# Replacing residues in an antibody against dihydrodipicolinate reductase

The target was dihydrodipicolinate reductase from Rhodobacterales, possibly a single domain of it: MRQFVLFFMLCWPLAVQADEAAWTPLSGAQISAALTGRVVQYGSAWQDFRASGKTLYNAGRDSWGYWRVEGDQYCSQWPPSDLWACYDMTGNGDRLRFIGAAGDISEAVYRPAAD

Starting antibody Fv, numbered sequentially along each chain: VH: EVQLVESGGGLVQPGGSLRLSCAASGFTFSDAFMNWVRQAPGKGLEWVGEIYSKLADYTTHYAESVKGRFTISRDDSKNSLYLQMNSLKTEDTAVYYCARLAATSSRRRRGVTNMAPWGQGTTVTVSS VL: DIVMTQTPLSLSVTPGQPASISCKSSQSLVFPFGINVLNWVLQKPGQSPQRLIYEASNRDSGVPDRFSGSGSGTDFTLKISRVEAEDVGVYYCMQDRSLYTFGQGTKLEIK

Predicted complex (target, then binder):
Amino acid sequence: MRQFVLFFMLCWPLAVQADEAAWTPLSGAQISAALTGRVVQYGSAWQDFRASGKTLYNAGRDSWGYWRVEGDQYCSQWPPSDLWACYDMTGNGDRLRFIGAAGDISEAVYRPAAD
Amino acid sequence: EVQLVESGGGLVQPGGSLRLSCAASGFTFSDAFMNWVRQAPGKGLEWVGEIYSKLADYTTHYAESVKGRFTISRDDSKNSLYLQMNSLKTEDTAVYYCARLAATSSRRRRGVTNMAPWGQGTTVTVSS
Amino acid sequence: DIVMTQTPLSLSVTPGQPASISCKSSQSLVFPFGINVLNWVLQKPGQSPQRLIYEASNRDSGVPDRFSGSGSGTDFTLKISRVEAEDVGVYYCMQDRSLYTFGQGTKLEIK
Repeated sequence: MRQFVLFFMLCWPLAVQADEAAWTPLSGAQISAALTGRVVQYGSAWQDFRASGKTLYNAGRDSWGYWRVEGDQYCSQWPPSDLWACYDMTGNGDRLRFIGAAGDISEAVYRPAAD
Repeated sequence: EVQLVESGGGLVQPGGSLRLSCAASGFTFSDAFMNWVRQAPGKGLEWVGEIYSKLADYTTHYAESVKGRFTISRDDSKNSLYLQMNSLKTEDTAVYYCARLAATSSRRRRGVTNMAPWGQGTTVTVSS
Repeated sequence: DIVMTQTPLSLSVTPGQPASISCKSSQSLVFPFGINVLNWVLQKPGQSPQRLIYEASNRDSGVPDRFSGSGSGTDFTLKISRVEAEDVGVYYCMQDRSLYTFGQGTKLEIK
């Protein structure tokens, strides 16, 4: 086997895994499966997505809200506001991105889950 | 156009009861979280209470000053919000408004939602 | 309850001059994704209240760009770059992080 081919293959796979090609858009069904019953971490803040459609966000204080999937978007509502905000989502392994209408990104990782 | 119209105000003696109504149009009332706010003569605005949508089990919350005496209800089939006021006190004298107070979008959403205009209010006078 | 404190409670301004109103909350108004749930409401003489600013800094539809909101956490400011006669009324800050509470109001008058 040629040395050049081995070196080239090692470089390419690592670079591709680090790039935008590693992030995959999530469908509505994939969002539901990715979030239901799960807890994700946004640095020091975290969010729990319950099958009932309730969600708990904590950044030092608890905030209860509601979540649902509409089409291929994650949507949430945070009382006392009655407005629903919707986000496209992408995934990359244990990482998730919530993409706002302005192209802004909130990135989260799963907490280790008990099987 | 969003409209909110309050009615049912009047003169009542201390210890009496009164029921206010709010008729809503121009938005999906059944999805909305609705509020009562009051303004005593010459005073600032005071939140009275709220009622959530059916999705949120019509959950209600009240200011301490009215808790146990006032009850908020709604009829989604009539696009109507109600305030039942019992055991009225002179300090309950105010103009009462119905409103959607929290009309926010996510920081990352462009969906700016205008609050419904507050109605013109209905006046409650509690006087011997 | 989150207590909202406004200063000043009264303000008399020459037309064309700037005005500034401070609002402080007893607790942080930060909400999911870093949003500050602080609103500014104006009640003009003889009128029902109307919202000017939501989420600390976003103008409602139809609000002139001479109005601006700033601040985060517990300290917030409403500024009017050039006061006009139509700006008279009482300005309230209001939090919607945990139930609702209003500041005491700031009465703006033309000098």

All structures and binding effects described here were predicted by computation, and none was measured experimentally.

## 1. VH Phe33→Tyr

Replacing VH Phe33 with tyrosine decreased predicted affinity. The original ring, in CDR-H1, lay against the target loop from Pro79 to Asp82, and the residue made a backbone hydrogen bond to Asp82. Tyrosine added only a hydroxyl, yet the candidate could not be placed reliably on the target, leaving the cause unclear. The starting design remained the incumbent.

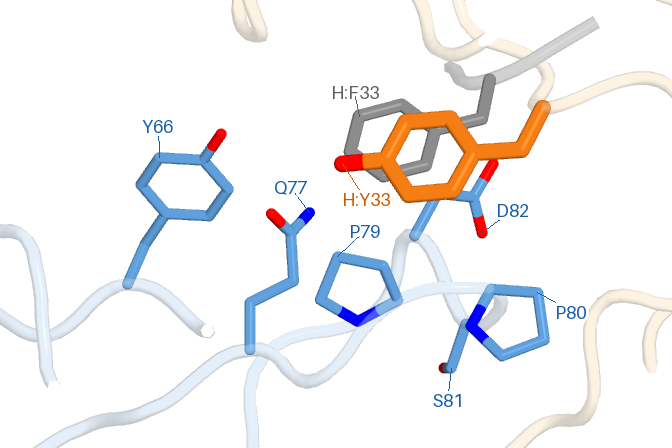
VH Phe33→Tyr, with the old side chain in gray, the new one in orange, and target Tyr66, Gln77 and Pro79 to Asp82 in blue. Only one of the repeated predictions is pictured each time, with dashes for its possible hydrogen bonds; the description keeps to bonds found in a majority of the models.

## 2. VH Arg108→His

Predicted affinity decreased with VH Arg108→His in CDR-H3, and the replacement was dropped. The arginine had only grazed target Ala101, and the histidine candidate had no dependable binding geometry. Losing length or positive charge may have mattered, but so faint a contact did not explain the result.

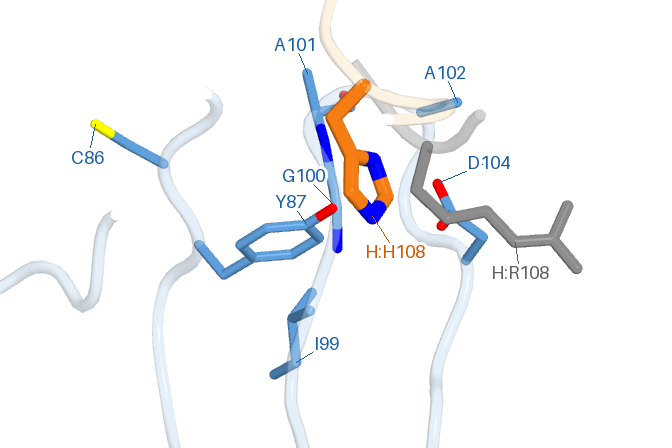
VH Arg108→His, overlaid on the incumbent's pose near target Gly100, Ala101 and Asp104.

## 3. VH Glu50→Asp

VH Glu50→Asp increased predicted affinity, and this candidate became the incumbent. Both versions of this CDR-H2 residue made only marginal contact with target Pro80. Aspartate kept the negative charge on a side chain one methylene shorter, which perhaps fitted better beside the loop, although no new contact accounted for the gain.

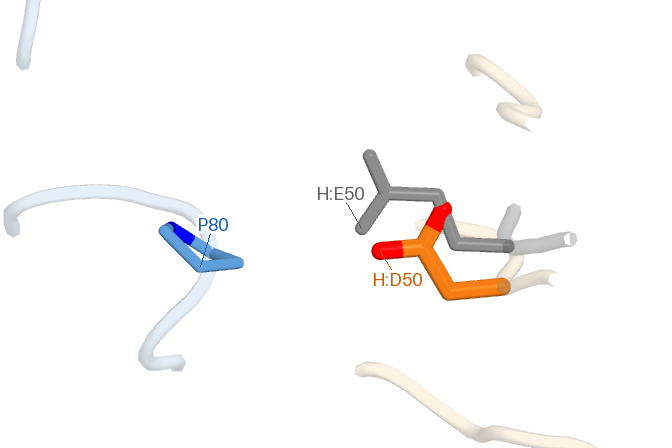
VH Glu50→Asp beside target Pro80.

## 4. VL Arg97→Phe

The candidate carrying VL Arg97→Phe showed a decrease in predicted affinity and was set aside. In CDR-L3, the arginine had hydrogen-bonded to target Ser63 while sitting near the like charge of target Arg61. Phenylalanine removed that possible repulsion but also the bond, and merely brushed target Ser63, Pro79 and Pro80. The ring apparently offered too little in exchange for a polar interaction.

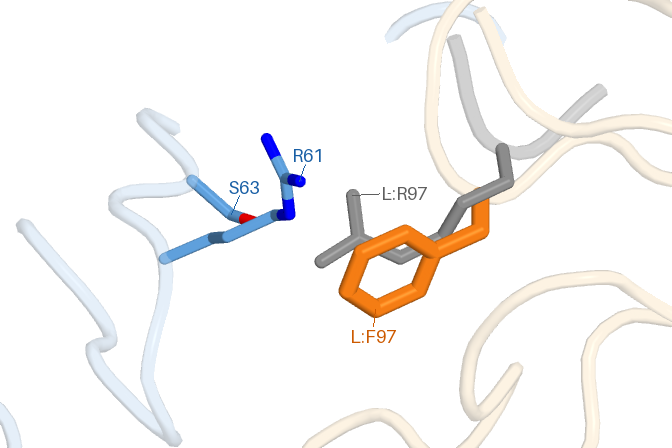
VL Arg97→Phe with target Arg61 and Ser63.

## 5. VH Arg100→Phe and VH Arg109→Val

Together, VH Arg100→Phe and VH Arg109→Val sharply decreased predicted affinity, and neither was kept. Of these CDR-H3 residues, Arg100 had formed a salt bridge with target Asp82, whereas Arg109 had no consistent target contact in the incumbent. No trustworthy complex emerged for the candidate. Loss of the salt bridge was a plausible cause, but neither replacement was tested alone.

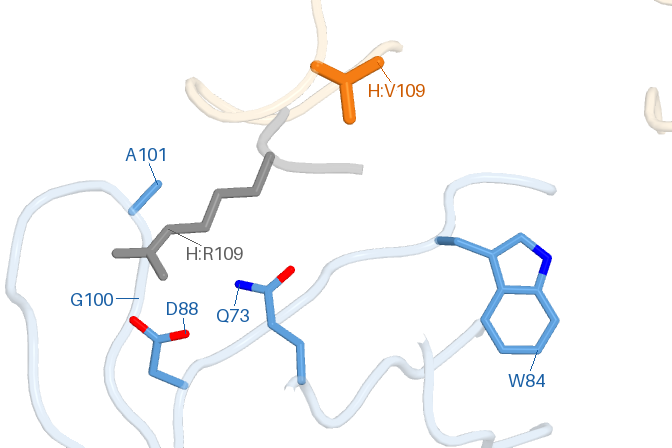
VH Arg109→Val, overlaid on the incumbent's pose near target Gln73, Trp84 and Asp88.

## 6. VL Arg97→Asp

With VL Arg97→Asp, predicted affinity was essentially unchanged, so the incumbent kept its arginine. Reversing the charge created a salt bridge with target Arg61 but gave up the hydrogen bond to target Ser63, and the two effects may have cancelled. Taken with candidate 4, this suggested that the position accepted either charge as long as the side chain found a polar partner.

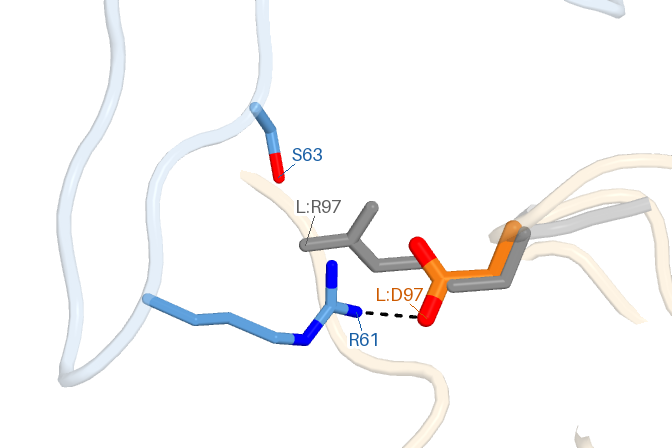
VL Arg97→Asp with target Arg61 and Ser63.

## 7. VH Asp31→Phe

A decrease in predicted affinity followed VH Asp31→Phe, and the incumbent stood. This CDR-H1 position scarcely reached target Asp82 before or after the replacement. The ring found no surface to bury itself against, but the contacts did not show why aspartate was preferred.

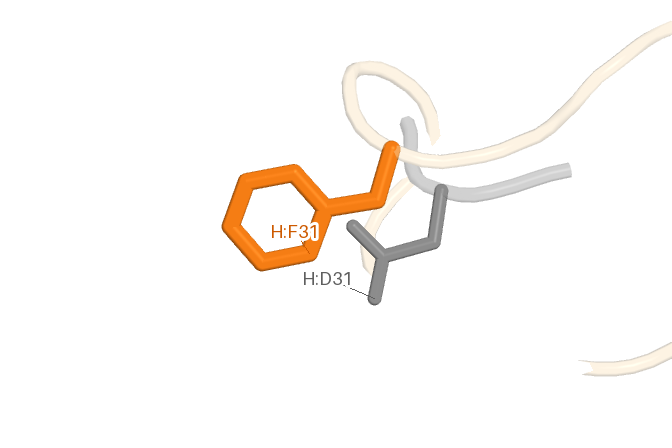
VH Asp31→Phe, with no target residue near enough to be drawn.

## 8. VL Phe33→Thr

Predicted affinity decreased steeply with VL Phe33→Thr, which was discarded. This CDR-L1 phenylalanine had nestled among target Tyr42, Tyr74, Tyr87, Phe98 and Ser106, a largely aromatic patch well suited to a big nonpolar ring. With threonine, the antibody's placement became uncertain. The small, polar side chain probably could not cover the same surface.

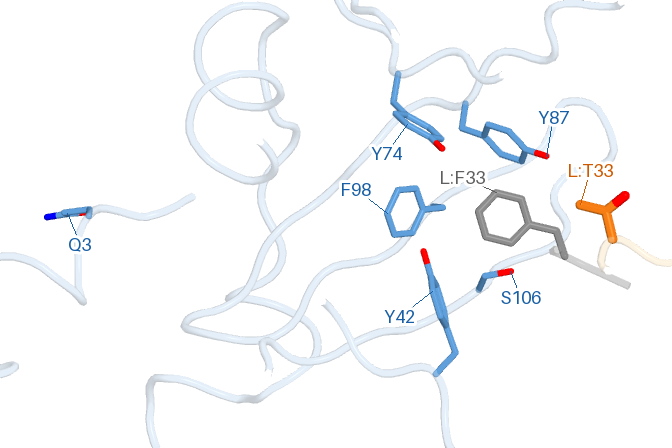
VL Phe33→Thr among target Tyr42, Tyr74, Tyr87, Phe98 and Ser106.

## 9. VH Asp31→Gly

VH Asp31→Gly decreased predicted affinity and was not retained. Contact with target Asp82 stayed minimal, but the antibody shifted on the target and VL Phe31 lost its packing against target Ser63. Since both a larger and a smaller residue had fared worse, VH Asp31 may have contributed through its charge or its influence on loop shape.

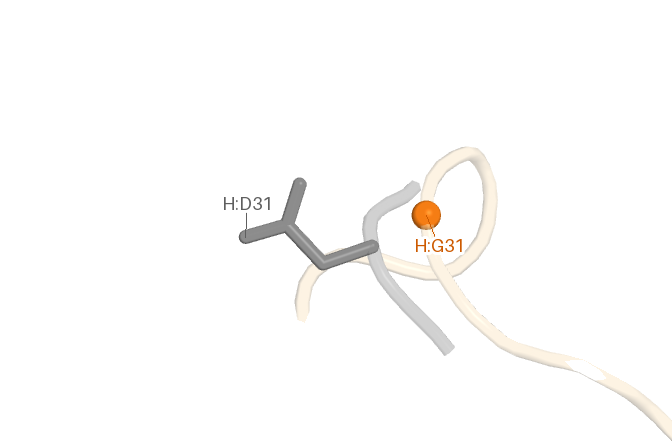
VH Asp31→Gly, with no target residue within drawing range.

## 10. VH Phe33→Tyr and VL Tyr100→Arg

Pairing VH Phe33→Tyr with VL Tyr100→Arg left predicted affinity about level, and the incumbent stayed. VH Tyr33 preserved the contacts with the target loop and added a hydrogen bond to target Gln77. In CDR-L3, VL Arg100 did what the tyrosine had done, resting against target Pro80 and hydrogen-bonding to its backbone. Elsewhere, VH Leu55 gained packing against target Trp84. The added contacts brought no net benefit, perhaps because burying polar groups also costs them their interactions with water.

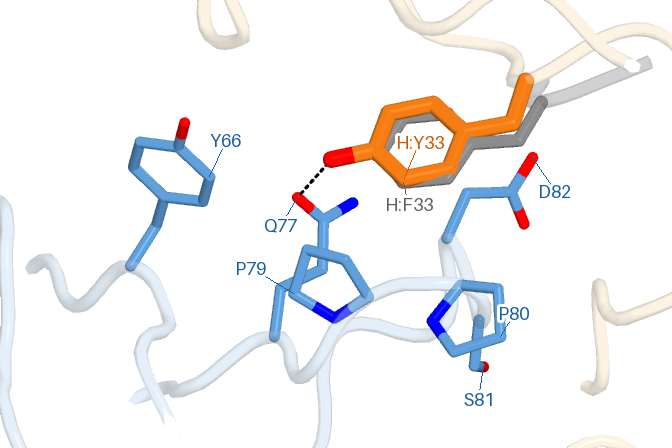
VH Phe33→Tyr with target Tyr66, Gln77 and Pro79 to Asp82.

## 11. VL Phe31→Gly

Predicted affinity increased with VL Phe31→Gly, which joined VH Asp50 in the incumbent. The CDR-L1 phenylalanine had lain against target Ser63 and Trp78, while glycine only skimmed target Tyr57.

Its neighbors, however, made new contacts. VL Ser28 gained a backbone hydrogen bond to target Arg61, and VL Pro32 settled against target Ser63. VL Phe33 gained a backbone hydrogen bond to target Tyr57, though it lost its packing against target Ser106. Glycine's small size and flexible backbone probably let the whole loop fit more closely, outweighing the loss of the ring.

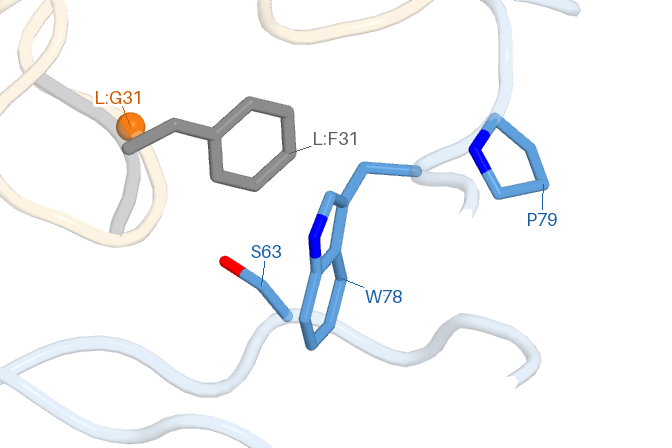
VL Phe31→Gly near target Ser63, Trp78 and Pro79.

## 12. VH Phe33→Tyr

Made alone on the new incumbent, VH Phe33→Tyr produced a large decrease in predicted affinity and was rejected. The phenylalanine had by now been touching target Gln77 as well as Pro79 to Asp82. As in candidate 1, the tyrosine version yielded no reliable bound structure, so no particular contact could be blamed.

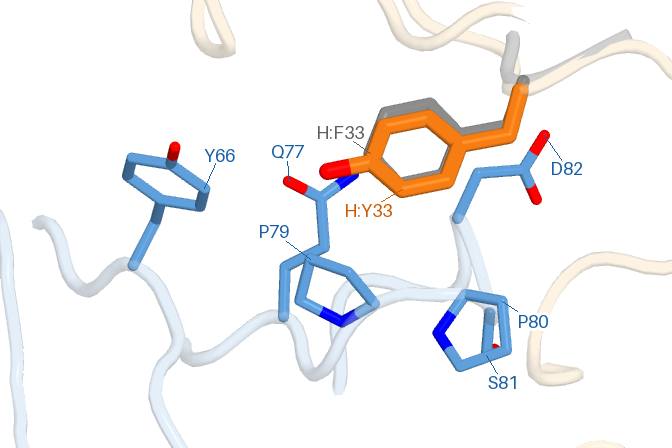
VH Phe33→Tyr, overlaid on the incumbent's pose beside target Gln77 and Pro79 to Asp82.

## 13. VH Phe33→Tyr and VL Arg97→Phe

When VH Phe33→Tyr was combined with VL Arg97→Phe, predicted affinity decreased greatly, and the incumbent held. VH Tyr33 kept the existing contacts and hydrogen-bonded to target Gln77. VL Phe97 leaned on target Arg61, as the arginine had in this incumbent, but lacked the bond to target Ser63.

The antibody also moved. VL Pro32 came away from target Ser63, and VL Phe33 lost both its packing and its backbone hydrogen bond with target Tyr57. This loosening of CDR-L1 probably contributed, and since each replacement had been unfavorable alone, either or both could have been responsible.

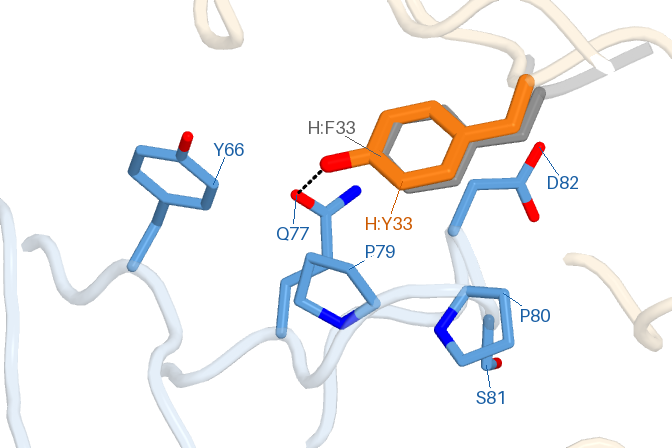
VH Phe33→Tyr alongside target Tyr66, Gln77 and Pro79 to Asp82.

## 14. VH Phe33→Tyr and VL Ile35→Lys

The combination of VH Phe33→Tyr and VL Ile35→Lys increased predicted affinity, and both were carried forward. VH Tyr33 again added a hydrogen bond to target Gln77 while retaining the loop contacts. In CDR-L1, VL Ile35 had made no lasting contact with the target, whereas the longer, positively charged lysine formed a salt bridge with target Asp104.

Candidate 12 differed only in lacking this lysine, so the lysine helped when VH Tyr33 was present, plausibly by anchoring the complex through the salt bridge. Whether the tyrosine itself helped remained unknown, because the lysine was never tried without it.

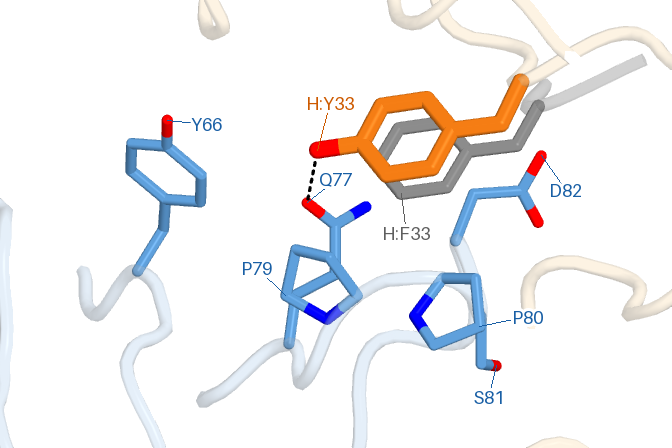
VH Phe33→Tyr next to target Tyr66, Gln77 and Pro79 to Asp82.

## The final design and what the predictions favored

Candidate 14 was the best overall, carrying VH Phe33→Tyr, VH Glu50→Asp, VL Phe31→Gly and VL Ile35→Lys. Its predicted affinity was far higher than that of the starting design, and its interface was modelled with moderate confidence.

Final sequence: VH: EVQLVESGGGLVQPGGSLRLSCAASGFTFSDAYMNWVRQAPGKGLEWVGDIYSKLADYTTHYAESVKGRFTISRDDSKNSLYLQMNSLKTEDTAVYYCARLAATSSRRRRGVTNMAPWGQGTTVTVSS VL: DIVMTQTPLSLSVTPGQPASISCKSSQSLVGPFGKNVLNWVLQKPGQSPQRLIYEASNRDSGVPDRFSGSGSGTDFTLKISRVEAEDVGVYYCMQDRSLYTFGQGTKLEIK

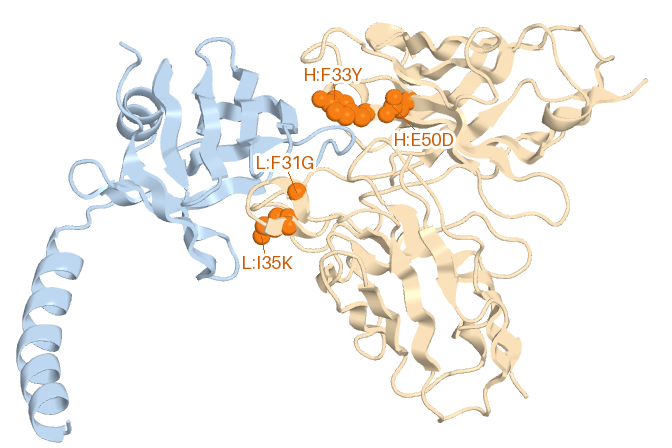
The whole final complex, with the target in pale blue, the antibody in pale orange and the side chains that differ from the start as orange spheres.

The predictions favored a binder that held two parts of this target. Around the target loop from Pro79 to Asp82, aromatic rings at VH 33 and VH 52 covered the prolines, and the positive charge of VH Arg100 met target Asp82. Either tyrosine or arginine at VL 100 could bond to the backbone of target Pro80. At the target's aromatic patch of Tyr42, Tyr74, Tyr87 and Phe98, the predictions favored a large nonpolar ring at VL 33.

Around these anchors, they preferred glycine at VL 31, a lysine at VL 35 within reach of target Asp104, the shorter acid at VH 50, and a polar side chain at VL 97 able to engage target Ser63 or Arg61. They disfavored shrinking VL Phe33, putting phenylalanine at VL 97, making VH Arg100 and Arg109 nonpolar together, and the replacements tried at VH Asp31 and VH Arg108. Tyrosine at VH 33 was disfavored on its own and came out ahead only in the company of VL Lys35.